Engineer: The target is an ester cyclase from Actinomycetes, possibly a single domain of it: MPQESELKTRVRQVWHAVWDDGDVDALDSLLADDFERTAHGSTHPLSAAEFKDAVRTTREAFPDLTTTVEDLIEQDGHLAIYWSSTGTHRNEFFGVPATNRQVNTYGSNFCTFTDGRLSKERVTWDPRQLLTALGITSLGDD

The starting nanobody, numbered sequentially along its chain, is: DVQLQASGGGSVQAGGSLRLSCVASQNVSDFYAMGWYRQVPGSQRERVALIIFGIIDYAGSVEGRFTISRDNAKNSIYLQMNNLKPEDSAVYYCRAYYARSYWGQGTQVTVSS

Analyst: Every structure and binding outcome here is a prediction, and nothing has been measured.

Engineer: What does Ala99 to Glu do in the binder's CDR3?

Analyst: It is predicted to destabilize the complex. Ala99 rests against the target's Glu50 and hydrogen-bonds through its backbone to Thr57. Glutamate gives up both, reaching the target's Arg37 and Leu46 instead. Its salt bridge to Arg37 apparently doesn't repay the loss, so the starting design remains the incumbent.

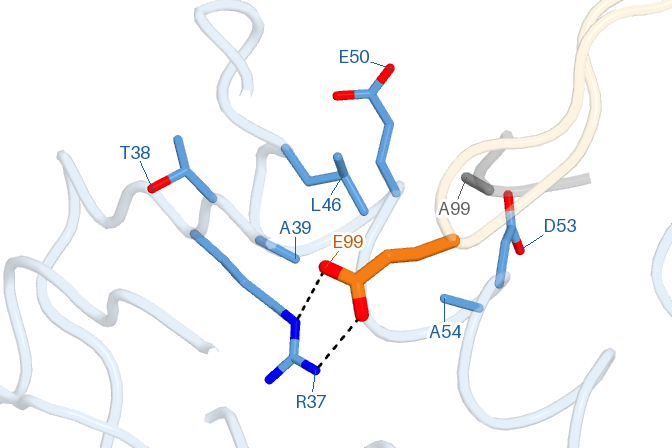
Ala99 to Glu, with the old side chain gray, the new one orange, and target residues including Arg37, Leu46 and Glu50 blue. Only one of the repeated predictions is pictured each time, with dashes for its possible hydrogen bonds; the discussion ignores those that don't recur across predictions.

Engineer: How about Ser29 to Ala in CDR1, with Tyr97 to Glu in CDR3?

Analyst: The pair is predicted to destabilize the complex. Position 29 has no steady target contact either way. Tyr97 lies against the target's Thr57 and Phe94, while glutamate keeps only Phe94. Losing the aromatic ring may be the cost, but neither mutation is isolated.

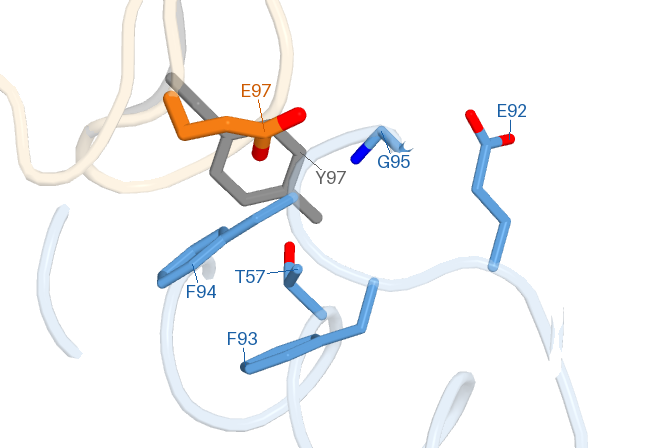
Tyr97 to Glu, with the target's Thr57, Glu92 and Phe94.

Engineer: And Asp30 to Thr in CDR1?

Analyst: A less stable complex is predicted. Asp30 hydrogen-bonds to both the side chain and backbone of the target's Thr43, and touches His44. Threonine retains only the His44 contact, suggesting that this polar loop is better served by a carboxylate.

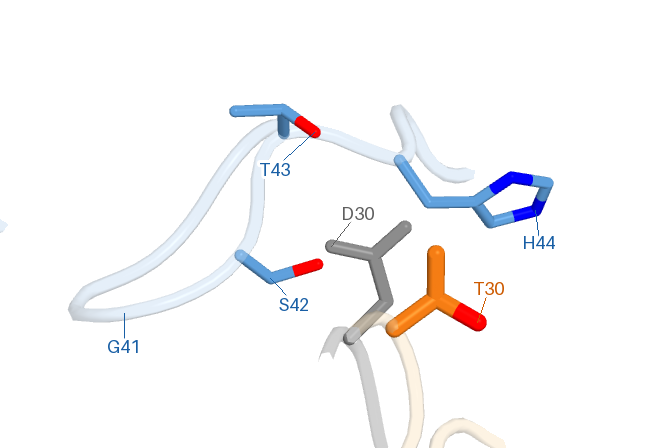
Asp30 to Thr, beside the target's Ser42, Thr43 and His44.

Engineer: What happens with Ile52 to Leu in CDR2?

Analyst: Predicted stability is essentially unchanged, so Ile52 stays. It nestles among the target's hydrophobic Phe94, Leu131 and Ile136. Leucine keeps the first two while the binder's Ile55 picks up Ile136, which may even things out.

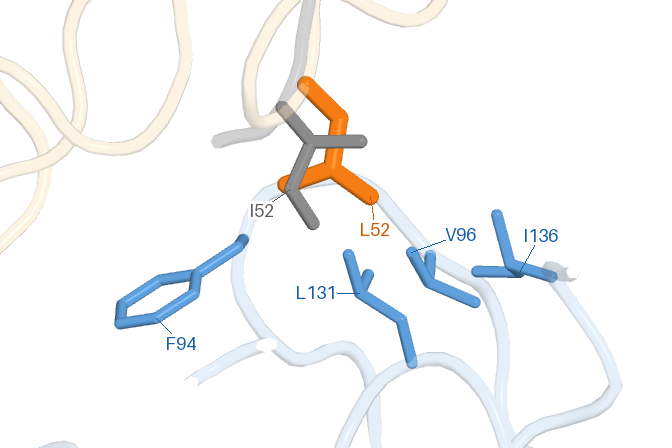
Ile52 to Leu, with the target's Phe94, Leu131 and Ile136.

Engineer: What about its neighbor, Phe53 to Tyr?

Analyst: That is predicted to leave the complex about as stable. Either ring sits against the target's Phe94, Trp125, Pro127 and Leu131, and the added hydroxyl finds no hydrogen-bond partner on the target. The incumbent keeps Phe53.

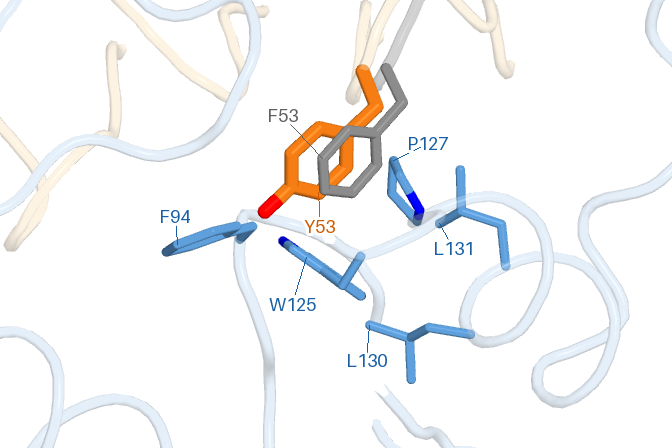
Phe53 to Tyr, among the target's Phe94, Trp125, Pro127 and Leu131.

Engineer: How does Ile52 to Trp fare?

Analyst: It is predicted to destabilize the complex. Tryptophan keeps isoleucine's partners, adds the target's Val96 and hydrogen-bonds to the backbone of Phe94, so the contacts don't explain the result. Since leucine is tolerated, the large ring may simply be too bulky.

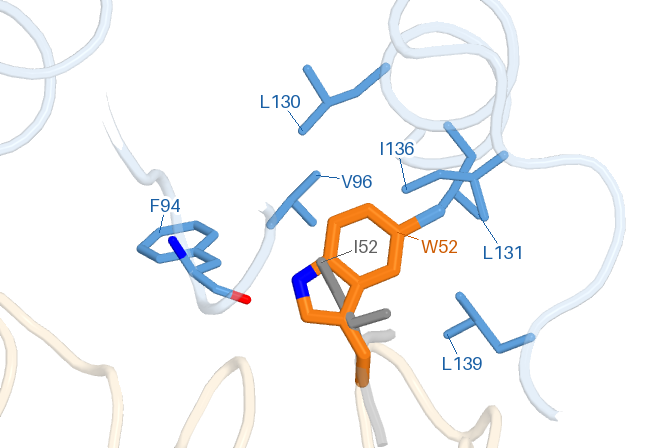
Ile52 to Trp, with the target's Phe94, Val96, Leu131 and Ile136.

Engineer: What does Tyr32 to Asn do in CDR1?

Analyst: This mutation is predicted to stabilize the complex, and the candidate becomes the incumbent. Both side chains touch the target's Phe94, so the visible changes lie elsewhere. The binder's Asp30 gains a hydrogen bond to the target's His44 backbone, Arg47 to the Gly95 backbone, and Tyr97 to Glu92, while Tyr97 leaves Thr57. A smaller residue may let the binder settle better, though these changes also appear in candidates that don't improve.

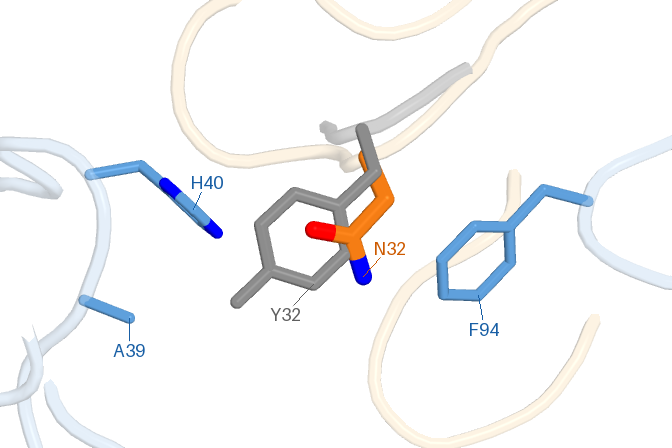
Tyr32 to Asn, with the target's Ala39, His40 and Phe94.

Engineer: With Asn32 in place, what does Ala99 to Glu do?

Analyst: It is predicted to destabilize the complex severely. Glutamate again trades the target's Glu50 and Thr57 for Arg37 and Leu46. The hydrogen bonds that came with Asn32 disappear, and the binder's Asp1 approaches the like-charged target Glu50. Ala99 stays.

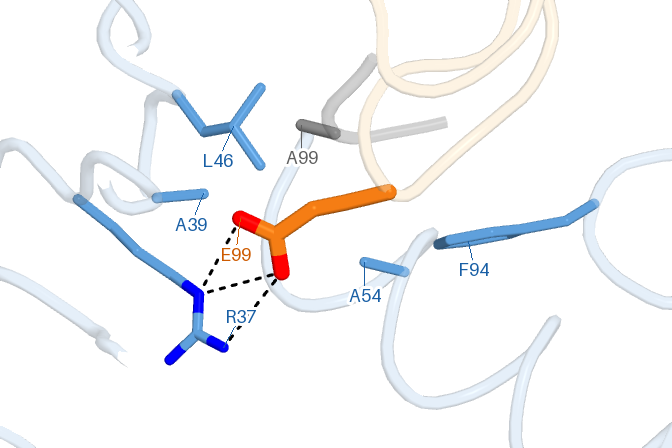
Ala99 to Glu, with the old binder laid onto the new pose near the target's Arg37, Ala39 and Leu46.

Engineer: And Tyr98 to Phe in CDR3?

Analyst: No real change in stability is predicted, and the incumbent stands. Phenylalanine loses tyrosine's hydrogen bond to the backbone of the target's His44 but still leans on His44 and Leu46. The hydroxyl seems dispensable.

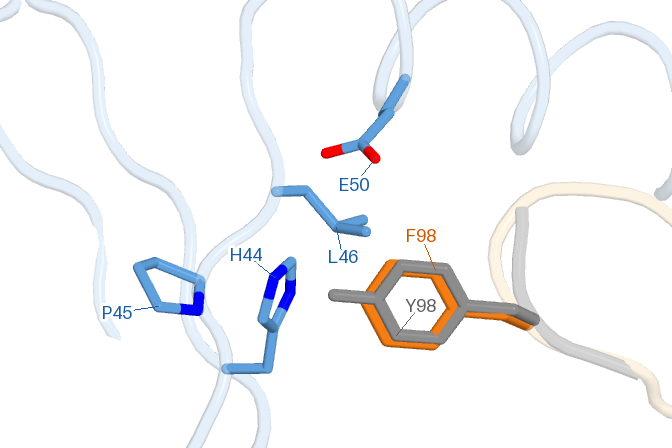
Tyr98 to Phe, beside the target's His44 and Leu46.

Engineer: What about Tyr98 to Arg together with Ala99 to Glu?

Analyst: Together they are predicted to stabilize the complex, giving a new incumbent. Arg98 keeps tyrosine's packing against the target's His44 and Leu46, hydrogen-bonds to His44 and adds a salt bridge to Glu50. Glu99 now preserves alanine's backbone bond to Thr57 and lies against Glu50, Asp53 and Ala54, despite the like charges. Glu99 alone is unfavorable, so arginine plausibly offsets the repulsion, but no candidate tests Arg98 alone.

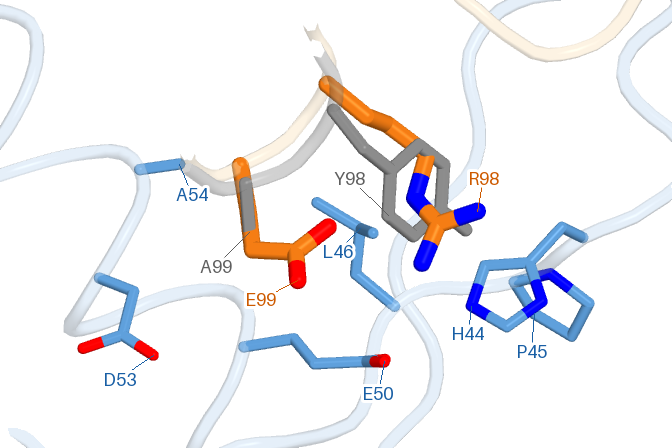
Tyr98 to Arg and Ala99 to Glu, with the target's His44, Leu46, Glu50 and Asp53.

Engineer: How does Arg95 to Asn do, at the start of CDR3?

Analyst: The prediction is that it destabilizes the complex. Arg95 forms a salt bridge with the target's Glu92, whereas the short, neutral asparagine only grazes Glu92, Phe94 and Gly95. The binder shifts, and its CDR1 loses hydrogen bonds to the target's Ser42 and Thr43. That salt bridge probably helps position the whole nanobody.

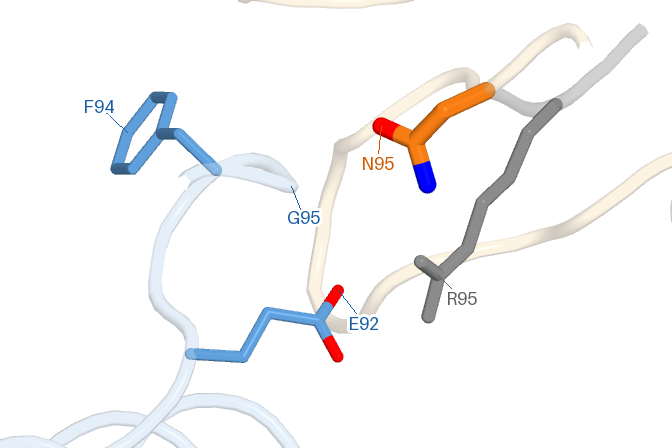
Arg95 to Asn, with the target's Glu92, Phe94 and Gly95.

Engineer: What comes of Asn27 to Trp with Asp30 to Ile, both in CDR1?

Analyst: They are predicted to destabilize the complex greatly. In the incumbent, Asn27 hydrogen-bonds to the target's Thr43, and Asp30 to Ser42, Thr43 and the His44 backbone. The candidate has no reliable placement on the target, so its contacts can't be read. Hydrophobic replacements probably dismantle this polar network, though their separate effects are unknown.

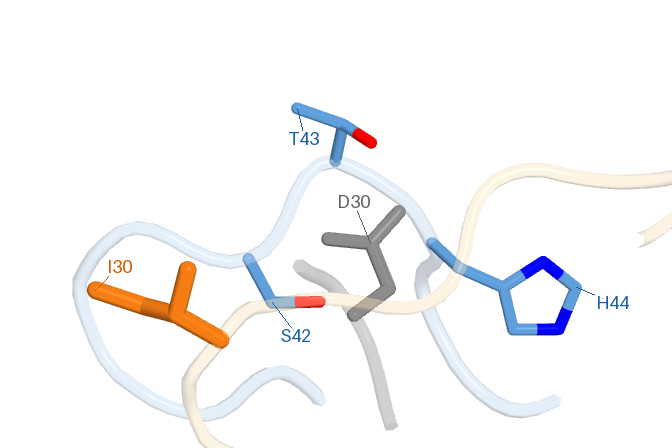
Asp30 to Ile, with the variant laid onto the earlier design's pose beside the target's Ser42, Thr43 and His44.

Engineer: And Arg98 to Leu with Glu99 to Ala?

Analyst: This combination is predicted to destabilize the complex. Leucine still touches the target's His44 and Leu46, but loses the His44 hydrogen bond and the Glu50 salt bridge. Alanine keeps the backbone bond to Thr57 and removes the repulsion, while losing contact with Asp53. The result fits a useful role for arginine's charge without isolating it, and the incumbent keeps both charged residues.

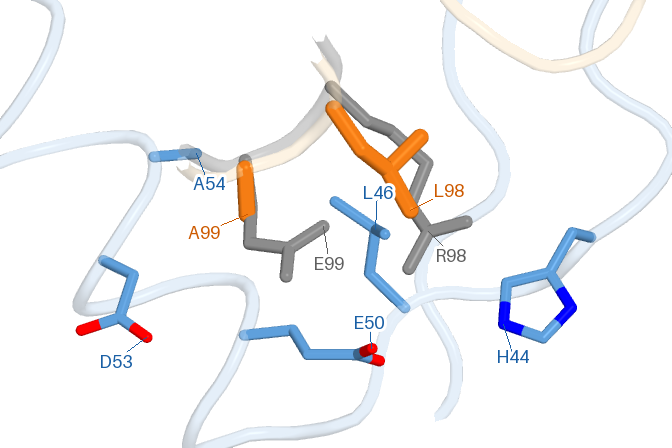
Arg98 to Leu and Glu99 to Ala, with the target's His44, Leu46, Glu50 and Asp53.

Engineer: What does the binder's Asp57 to Gln do in CDR2?

Analyst: It is predicted to stabilize the complex, and this candidate takes over as the incumbent. Aspartate has no steady target contact, while glutamine reaches the target's Ile136, as the binder's Ile55 now does too. A longer, uncharged side chain likely suits this hydrophobic edge. The binder's Glu99 also no longer has the target's Asp53 charge so close.

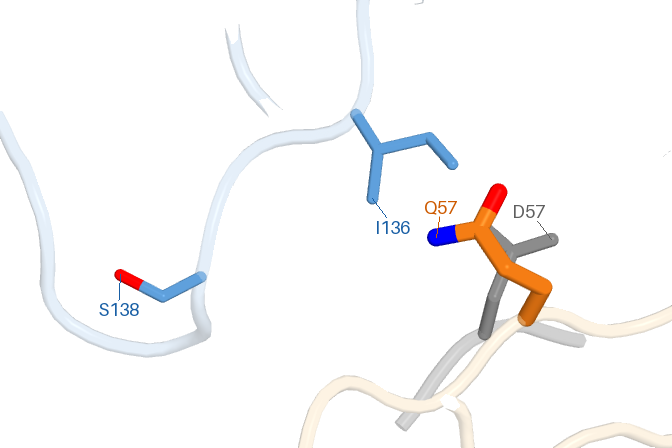
Asp57 to Gln, with the target's Ile136 and Ser138.

Engineer: How about Arg100 to Ser in CDR3?

Analyst: Predicted stability hardly moves, so Arg100 stays. Serine loses the salt bridge to the target's Asp53 and only brushes Thr57, while the binder's Ile55 gains contact with Leu131. This salt bridge seems to matter less than the one from Arg95.

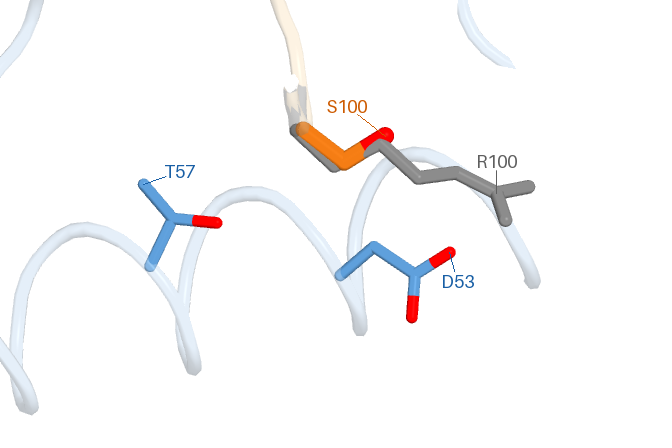
Arg100 to Ser, with the target's Asp53 and Thr57.

Engineer: Which design is best overall?

Analyst: The one carrying Tyr32 to Asn, Asp57 to Gln, Tyr98 to Arg and Ala99 to Glu. It is predicted to form a far more stable complex than the starting design, with a confidently modelled interface: DVQLQASGGGSVQAGGSLRLSCVASQNVSDFNAMGWYRQVPGSQRERVALIIFGIIQYAGSVEGRFTISRDNAKNSIYLQMNNLKPEDSAVYYCRAYRERSYWGQGTQVTVSS

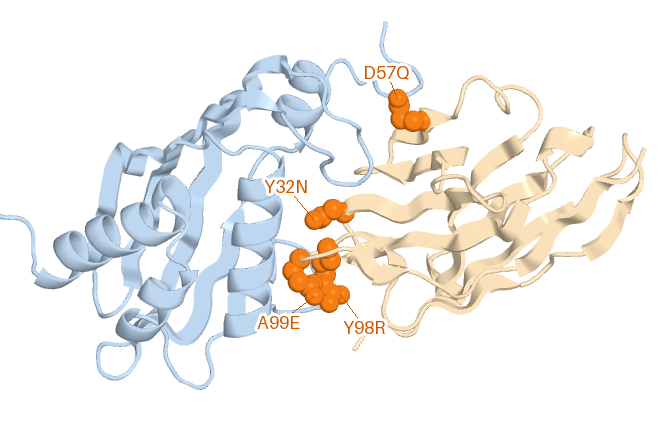
The whole final complex, with the target pale blue, the binder pale orange and the side chains that differ from the start as orange spheres.

Engineer: What does this target want from a binder?

Analyst: The predictions favor hydrophobic cover for the target's patch around Phe94, Trp125, Pro127, Leu131 and Ile136. That means a medium aliphatic residue at binder position 52, an aromatic ring at 53 and neutral glutamine at 57. Beside Phe94, they prefer asparagine to tyrosine at 32 and, less certainly, keeping Tyr97.

For the target's loop from Ser42 to His44, they favor hydrogen bonding from the binder's Asp30, probably helped by Asn27. They also favor positive charge facing the target's acids, with Arg95 at Glu92 and probably Arg98 at Glu50, while Arg100 is replaceable.

They argue against tryptophan at 52, threonine at 30, asparagine at 95, and hydrophobic residues at 27 and 30 together. Glutamate at 99 is favored only in the company of Arg98, so those positions are best chosen as a pair.